# Mutations in a minibinder against a GIY-YIG domain-containing protein

The target was a GIY-YIG domain-containing protein from Pseudomonadota.

Target sequence: MDRARRKALTQFYKLALPPMGIYAVRNLANGRMLVDQSTNLTGALNRHRTELKLGSHRNKALMDDWRAHGDAGFVFEVLEKIEERPEPDFDYKAEMTRLLALWHTRVPPGSAASYL

Starting binder sequence: MSERERALRERVERLRDLFREYFRNGEDPEGPIREVEAELDIARERGDPGAVEILDLVLDIFDSYPPDYDDPEATIEAMDRHFEVLLRKI

Predicted complex (target, then binder):
Amino acid sequence: MDRARRKALTQFYKLALPPMGIYAVRNLANGRMLVDQSTNLTGALNRHRTELKLGSHRNKALMDDWRAHGDAGFVFEVLEKIEERPEPDFDYKAEMTRLLALWHTRVPPGSAASYL
Amino acid sequence: MSERERALRERVERLRDLFREYFRNGEDPEGPIREVEAELDIARERGDPGAVEILDLVLDIFDSYPPDYDDPEATIEAMDRHFEVLLRKI
Repeated sequence: MDRARRKALTQFYKLALPPMGIYAVRNLANGRMLVDQSTNLTGALNRHRTELKLGSHRNKALMDDWRAHGDAGFVFEVLEKIEERPEPDFDYKAEMTRLLALWHTRVPPGSAASYL
Repeated sequence: MSERERALRERVERLRDLFREYFRNGEDPEGPIREVEAELDIARERGDPGAVEILDLVLDIFDSYPPDYDDPEATIEAMDRHFEVLLRKI
């Protein structure tokens, strides 16, 4: 099987785009949140949890709180999915930027409510 | 380091090398997963929860990084940093 055909078959079997949108890592003890965007929500949440489990997460405040409370003290959640649109030129980046900006008015980066 | 810990370290290092080869070559997206799952099955059969924990983290590392066909070395570098931390837990 040549490379182009194998790639086409792989893409066919992976039918849906990865879910994209806005996610949170939320501390249950105090409500503090990391709120961010991703074009692959599952991958982004997995990466945060993996880095916390390993003790290598670069966000110091989040890492400190993880060490204090553990996995059971946090929720890894999708806040908003951006649905696949039938329009071929729908601007997913602009929609994601708009949604993140709305969330960041509620959880402002640099504030006590945010890990960012 | 005990013989059991050395053997686990060697298995994790082999899995890291397998992941590197996959990201560079992209030949078999299911091969690396099958290898880790086989090791997990062995660790579970032996009742070795420490090995299960380590091998679950190996899967987590793999699932955190989709292939980057344009710059596979950047993906490998990020993944290798996670493996450095993981190997210290053994």

All structures and effects on binding were computational predictions rather than measurements.

## I61K

I61K, in binder helix 3, was predicted to disfavor binding strongly. I61 had only grazed target T50 and L54, yet the mutant could not be placed reliably, perhaps because lysine brought a charge into a sheltered, nonpolar spot. The parent sequence, meaning the best design so far, was kept.

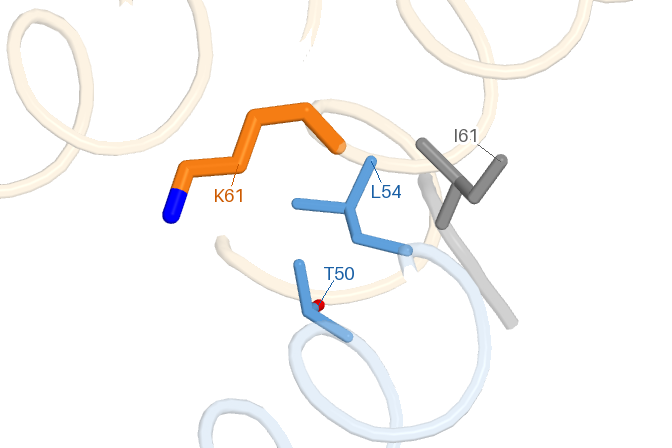
I61K near target T50 and L54, with the old side chain gray, the new one orange and target residues blue. These views use one predicted model apiece and draw its polar contacts as dashes; only those that persist from model to model count as bonds in the text.

## D60E

With D60E, the binder was expected to bind far less strongly. In helix 3, D60 had rested against target T50 and formed a salt bridge with target K53. Glutamate kept the charge but gave no dependable pose, suggesting that side-chain length mattered.

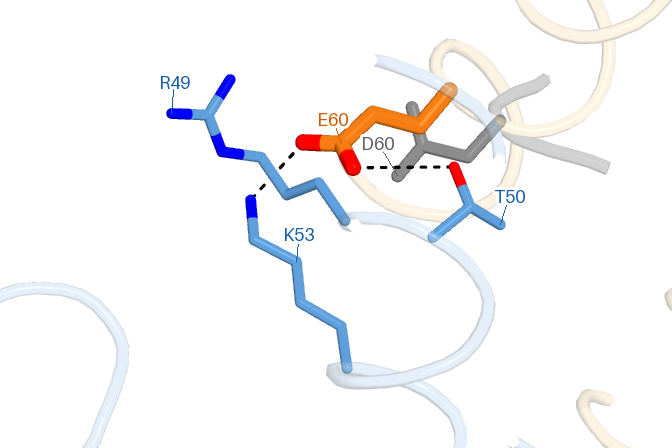
D60E beside target R49, T50 and K53.

## Y65F

Mutant Y65F was predicted to preserve affinity and was not retained. Binder loop residue Y65 had leaned on target R47. Without the hydroxyl, the pose shifted, and F65 instead made a backbone hydrogen bond to target Y13.

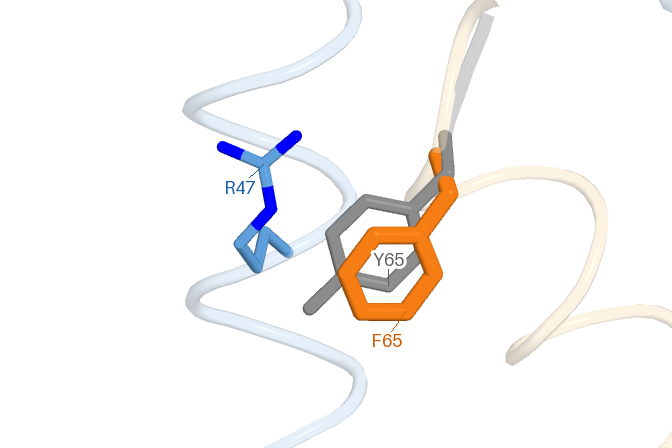
Y65F near target R47, with the old binder superposed on the new pose.

## L57F

According to the model, L57F likely diminished binding. L57, in binder helix 3, had nestled against target K53 and L54, whereas the mutant's placement was uncertain. The rigid ring was possibly too bulky for that space.

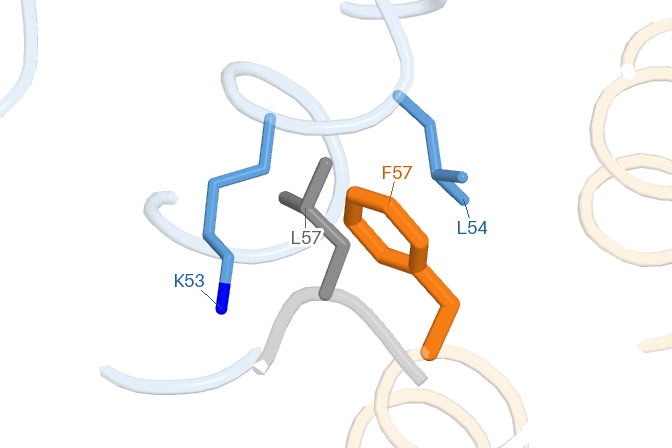
L57F beside target K53 and L54.

## H82L

The modelled interaction of H82L gained strength over the parent sequence. In helix 4, H82 had hydrogen-bonded to target E51 and touched both E51 and L54. Leucine lay against target L54, while binder S64 gained a hydrogen bond to the target R47 backbone. Nonpolar packing apparently suited this position better than the polar bond, and H82L was carried forward.

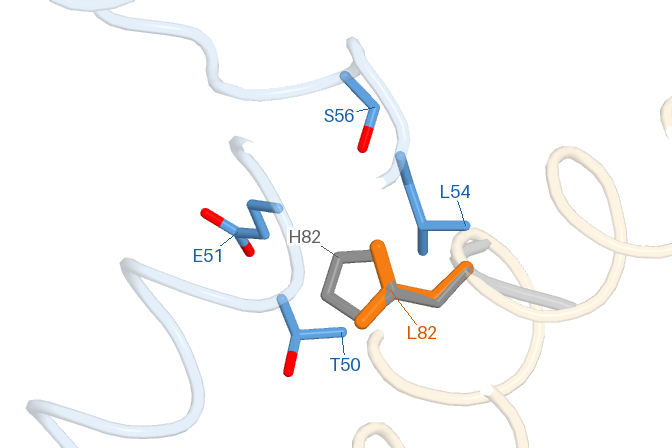
H82L among target T50, E51, L54 and S56, with the old binder superposed on the new pose.

## D41E

The computed verdict on D41E was detrimental. Neither residue at this helix 2 position contacted the target consistently. Nevertheless, the pose moved, binder S64 lost its bond to the target R47 backbone, and binder K89 left target L54, suggesting an indirect effect.

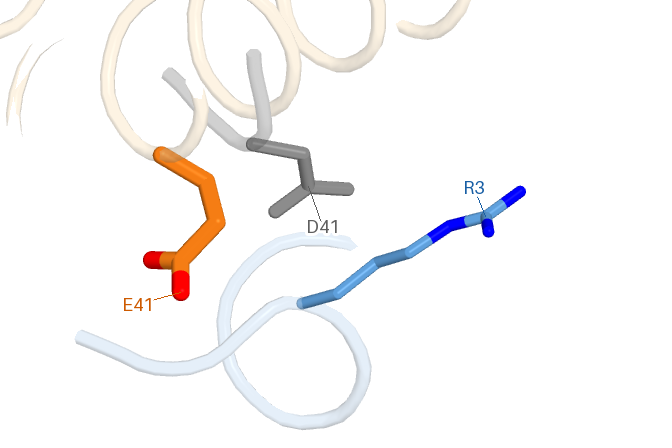
D41E with target R3.

## D60Q

D60Q, within the binding region, heavily disfavored predicted binding. Aspartate had contributed packing and a backbone hydrogen bond at target T50, plus the salt bridge to target K53. Glutamine, longer and uncharged, yielded no credible complex. Together with D60E, this pointed to a need for a short acidic side chain.

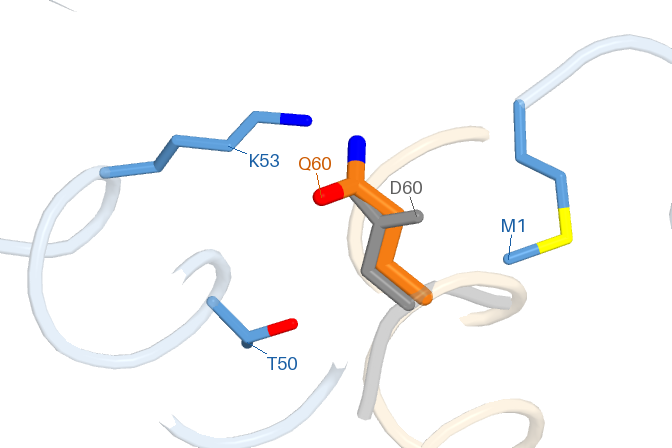
D60Q superposed on the earlier pose, with target M1, T50 and K53.

## A78G

Carrying A78G, the binder was expected to bind about as strongly as before. This helix 4 position had no lasting target contact in either form, although binder S64 lost its bond to the target R47 backbone. Alanine was kept.

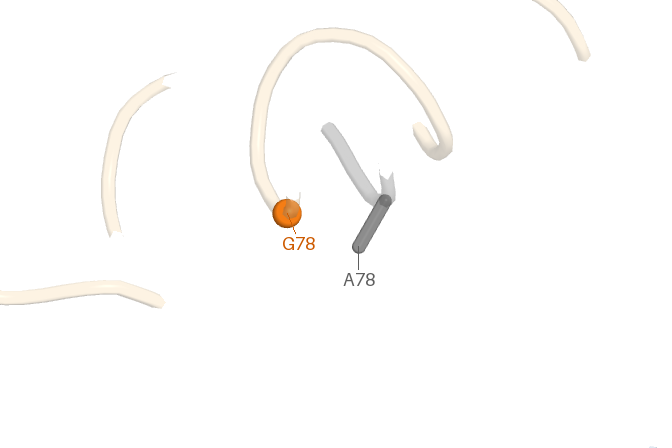
A78G, with no target residue close enough to draw.

## Y65F on the H82L background

Y65F was now classed as affinity-enhancing in the prediction and was carried forward. Like tyrosine, phenylalanine lay against target R47. Binder D63 gained a salt bridge with target R6, while binder S64 lost backbone hydrogen bonding with target R47. Since this mutation had been neutral before H82L, its value appeared to depend on the surrounding sequence.

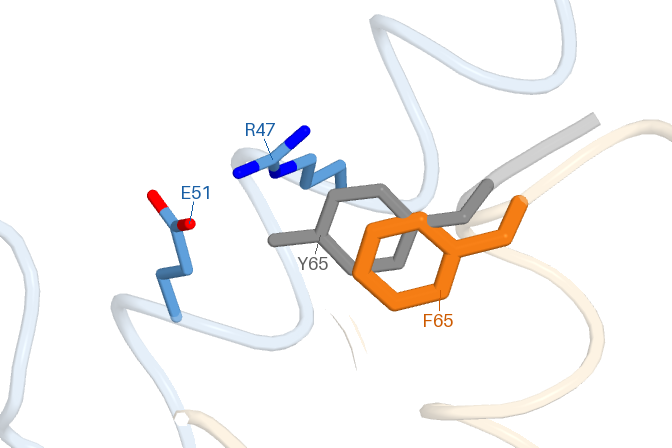
Y65F beside target R47 and E51.

## L82G

The model indicated that L82G likely weakened binding greatly. Binder L82 had fitted against target E51 and L54, and no reliable pose survived its removal. Glycine offers no side chain for packing and may also have destabilized helix 4.

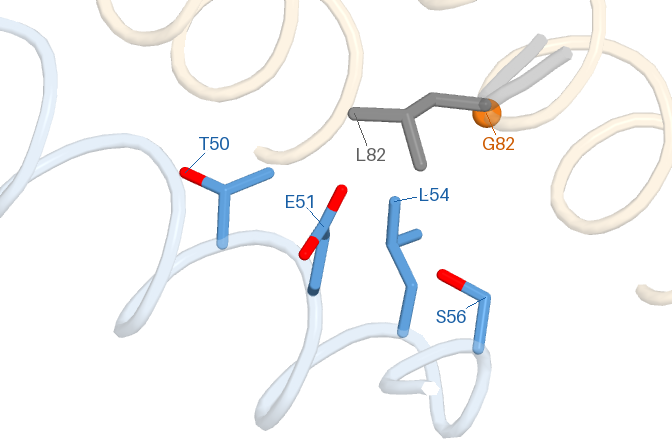
L82G among target T50, E51, L54 and S56.

## D60Q and F65E

The D60Q/F65E mutant lost much of its predicted strength against the parent sequence and could not be positioned with confidence. Binder D60 had engaged target T50 and formed salt bridges with target R6 and K53, while binder F65 had covered target R47. Because D60Q alone had already been very damaging, the effect of F65E could not be separated.

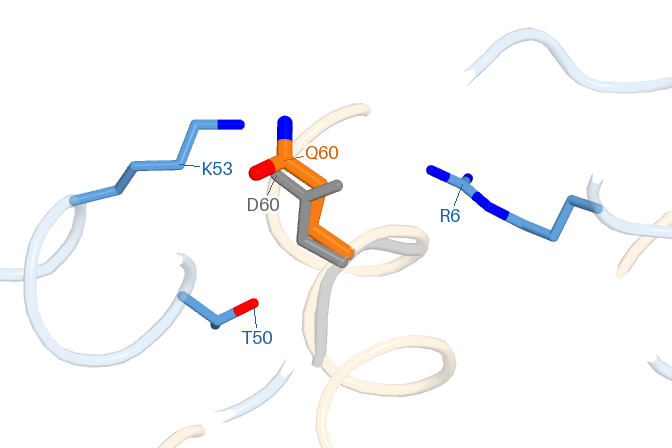
D60Q superposed on the earlier pose, with target R6, T50 and K53.

## L55F

L55F was computed to be beneficial and joined the parent sequence. Neither side chain at this helix 3 position held a target contact. Elsewhere, binder R44 was no longer near the like-charged target R3, but binder E37 also left R3, and binder E30 lost its salt bridge with target K7. These mixed changes did not clearly explain the gain.

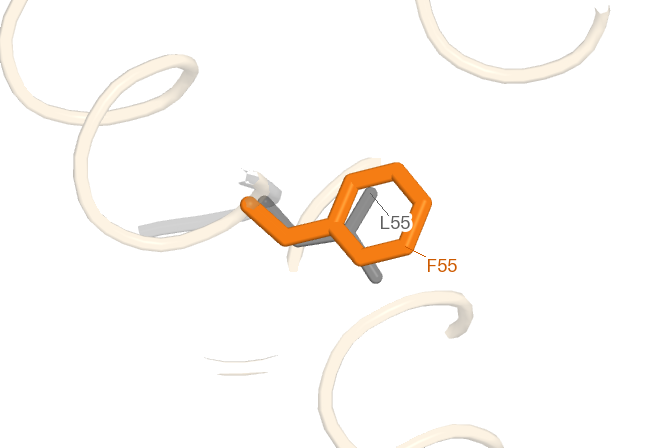
L55F, with no target residue close enough to draw.

## D56E and D63N

D56E and D63N, both in binder helix 3, together had a neutral influence on predicted binding and were not kept. Position 56 still lacked a steady partner, and N63 preserved the backbone hydrogen bond to target N46, which presumably needed no charge.

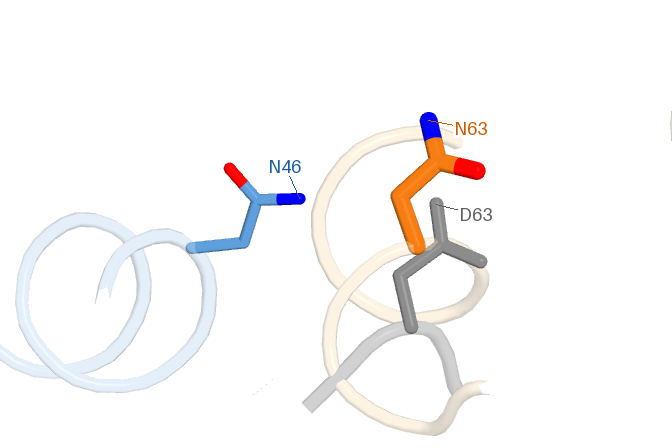
D63N beside target N46.

## L82M and E84D

With L82M and E84D in helix 4, the binder was expected to bind less strongly. In a shifted pose, methionine reached target R47 and T50 as well as E51 and L54, and binder S64 gained a backbone hydrogen bond to target R47. Position 84 had no stable target contact before or after. Broader contact thus did not mean improvement, and neither mutation could be blamed individually.

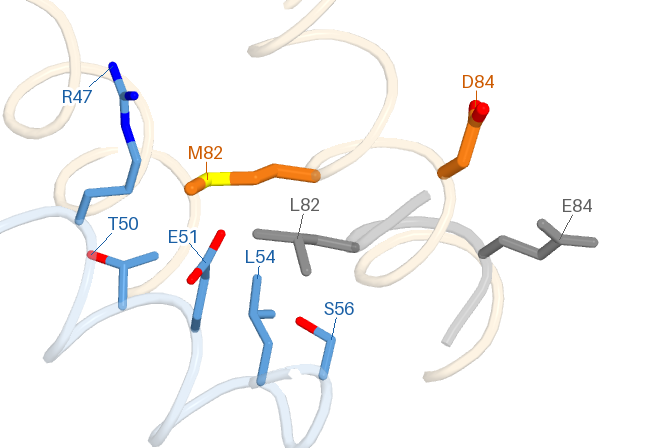
L82M and E84D, with target R47, T50, E51, L54 and S56.

## D63N

Alone, D63N was predicted to be affinity-preserving. The pose shifted, and binder N63 touched target L9 while keeping the backbone bond to target N46. The charge again seemed dispensable, but the parent sequence retained D63.

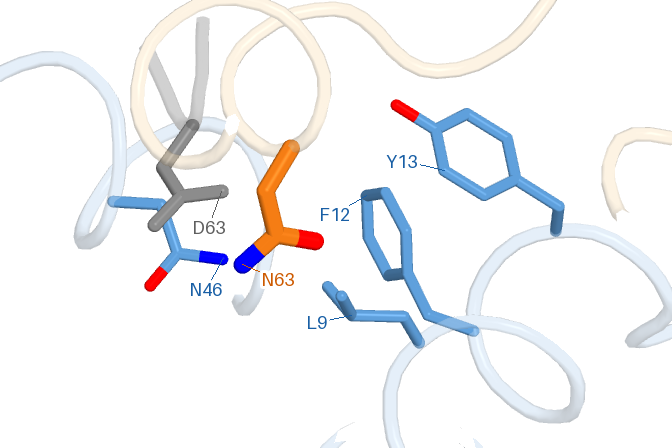
D63N with target L9, F12, Y13 and N46.

## F23H and D56E

By the model's account, F23H with D56E likely enhanced binding, and both were carried forward. The pose changed, but neither binder position 23 in helix 1 nor 56 in helix 3 made persistent target contact before or after. The contacts left the gain unexplained, and neither mutation had been tested alone.

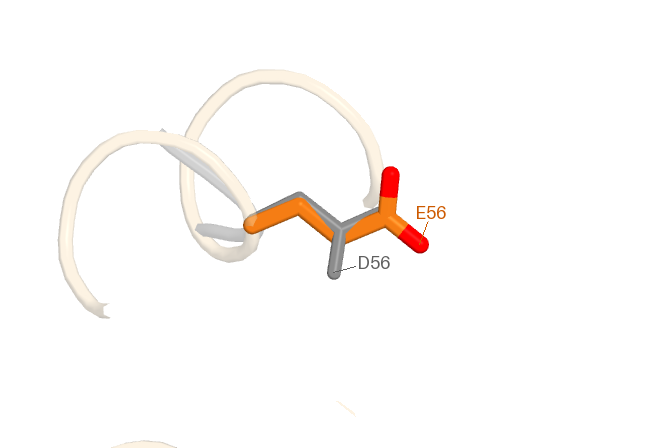
D56E, with the old binder superposed on the new pose and no target residue close enough to draw.

## N25Y

The modelled interaction of N25Y roughly kept the strength of the parent sequence. Neither residue at this helix 1 site engaged the target steadily. Binder V85 gained contact with target L54, without evident benefit, and N25 was retained.

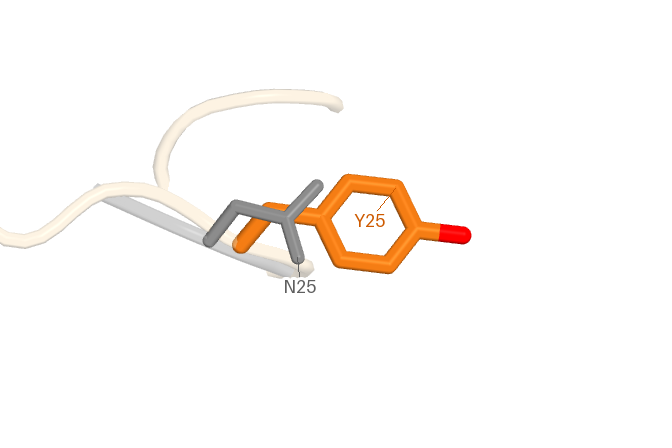
N25Y, with the old binder superposed on the new pose and no target residue in range.

## F65I

F65I received a detrimental computed verdict. The binder loop residue exchanged its packing against target R47 for a backbone hydrogen bond to target Y13. Binder H23, P29 and E30 newly touched target Y13, K14 and T10, respectively, while binder K89 lost its bond to the target L54 backbone. A flat ring probably suited the arginine better than branched isoleucine did.

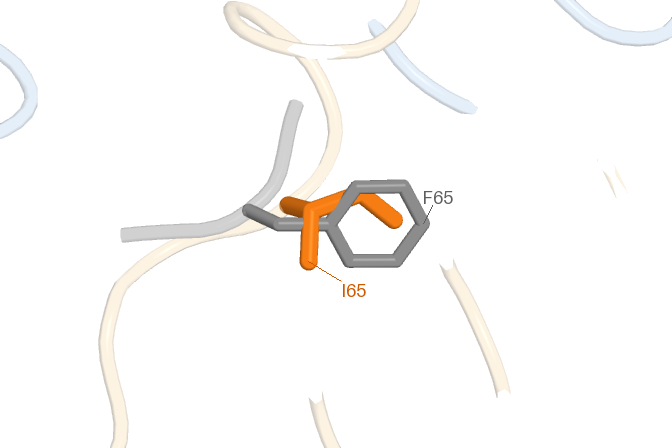
F65I, with the old binder superposed on the new pose and no target residue in range.

## F23H, L55F, D56E, Y65F and H82L combined

The best design carried these five mutations. It had a confidently modelled interface and was predicted to bind far better than the starting binder.

Final binder sequence: MSERERALRERVERLRDLFREYHRNGEDPEGPIREVEAELDIARERGDPGAVEIFELVLDIFDSFPPDYDDPEATIEAMDRLFEVLLRKI

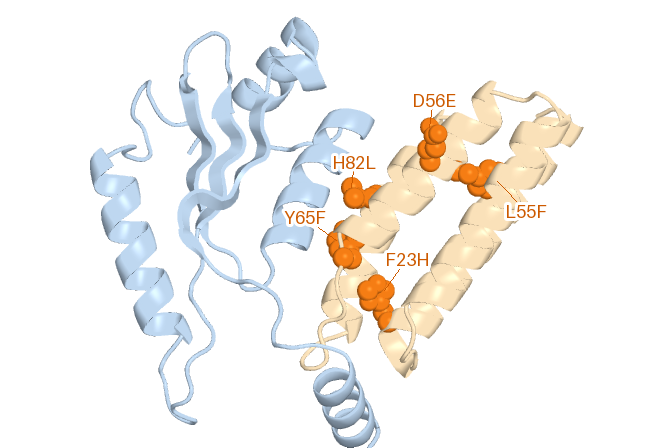
The final complex, with the target pale blue, the binder pale orange and side chains that differ from the start as orange spheres.

The predictions favored nonpolar packing around target L54, supplied by binder L57, L82 and L86, with K89 alongside and V85 against target S56. Leucine outperformed phenylalanine at binder position 57, and both histidine and glycine at 82. Binder position 60 called for aspartate, facing target T50 and K53. At binder position 65, phenylalanine against target R47 was preferred once L82 was present. Nearby, binder D63 and S64 hydrogen-bonded with target N46, and binder P66 met target N40 and G43.

The predictions argued against lysine at binder position 61, longer side chains at 60, aromatic bulk at 57, and loss of the side chain at 82 or the ring at 65. Mutations without steady target contact could help, as L55F did, or harm, as D41E did, so such positions could not be assumed neutral.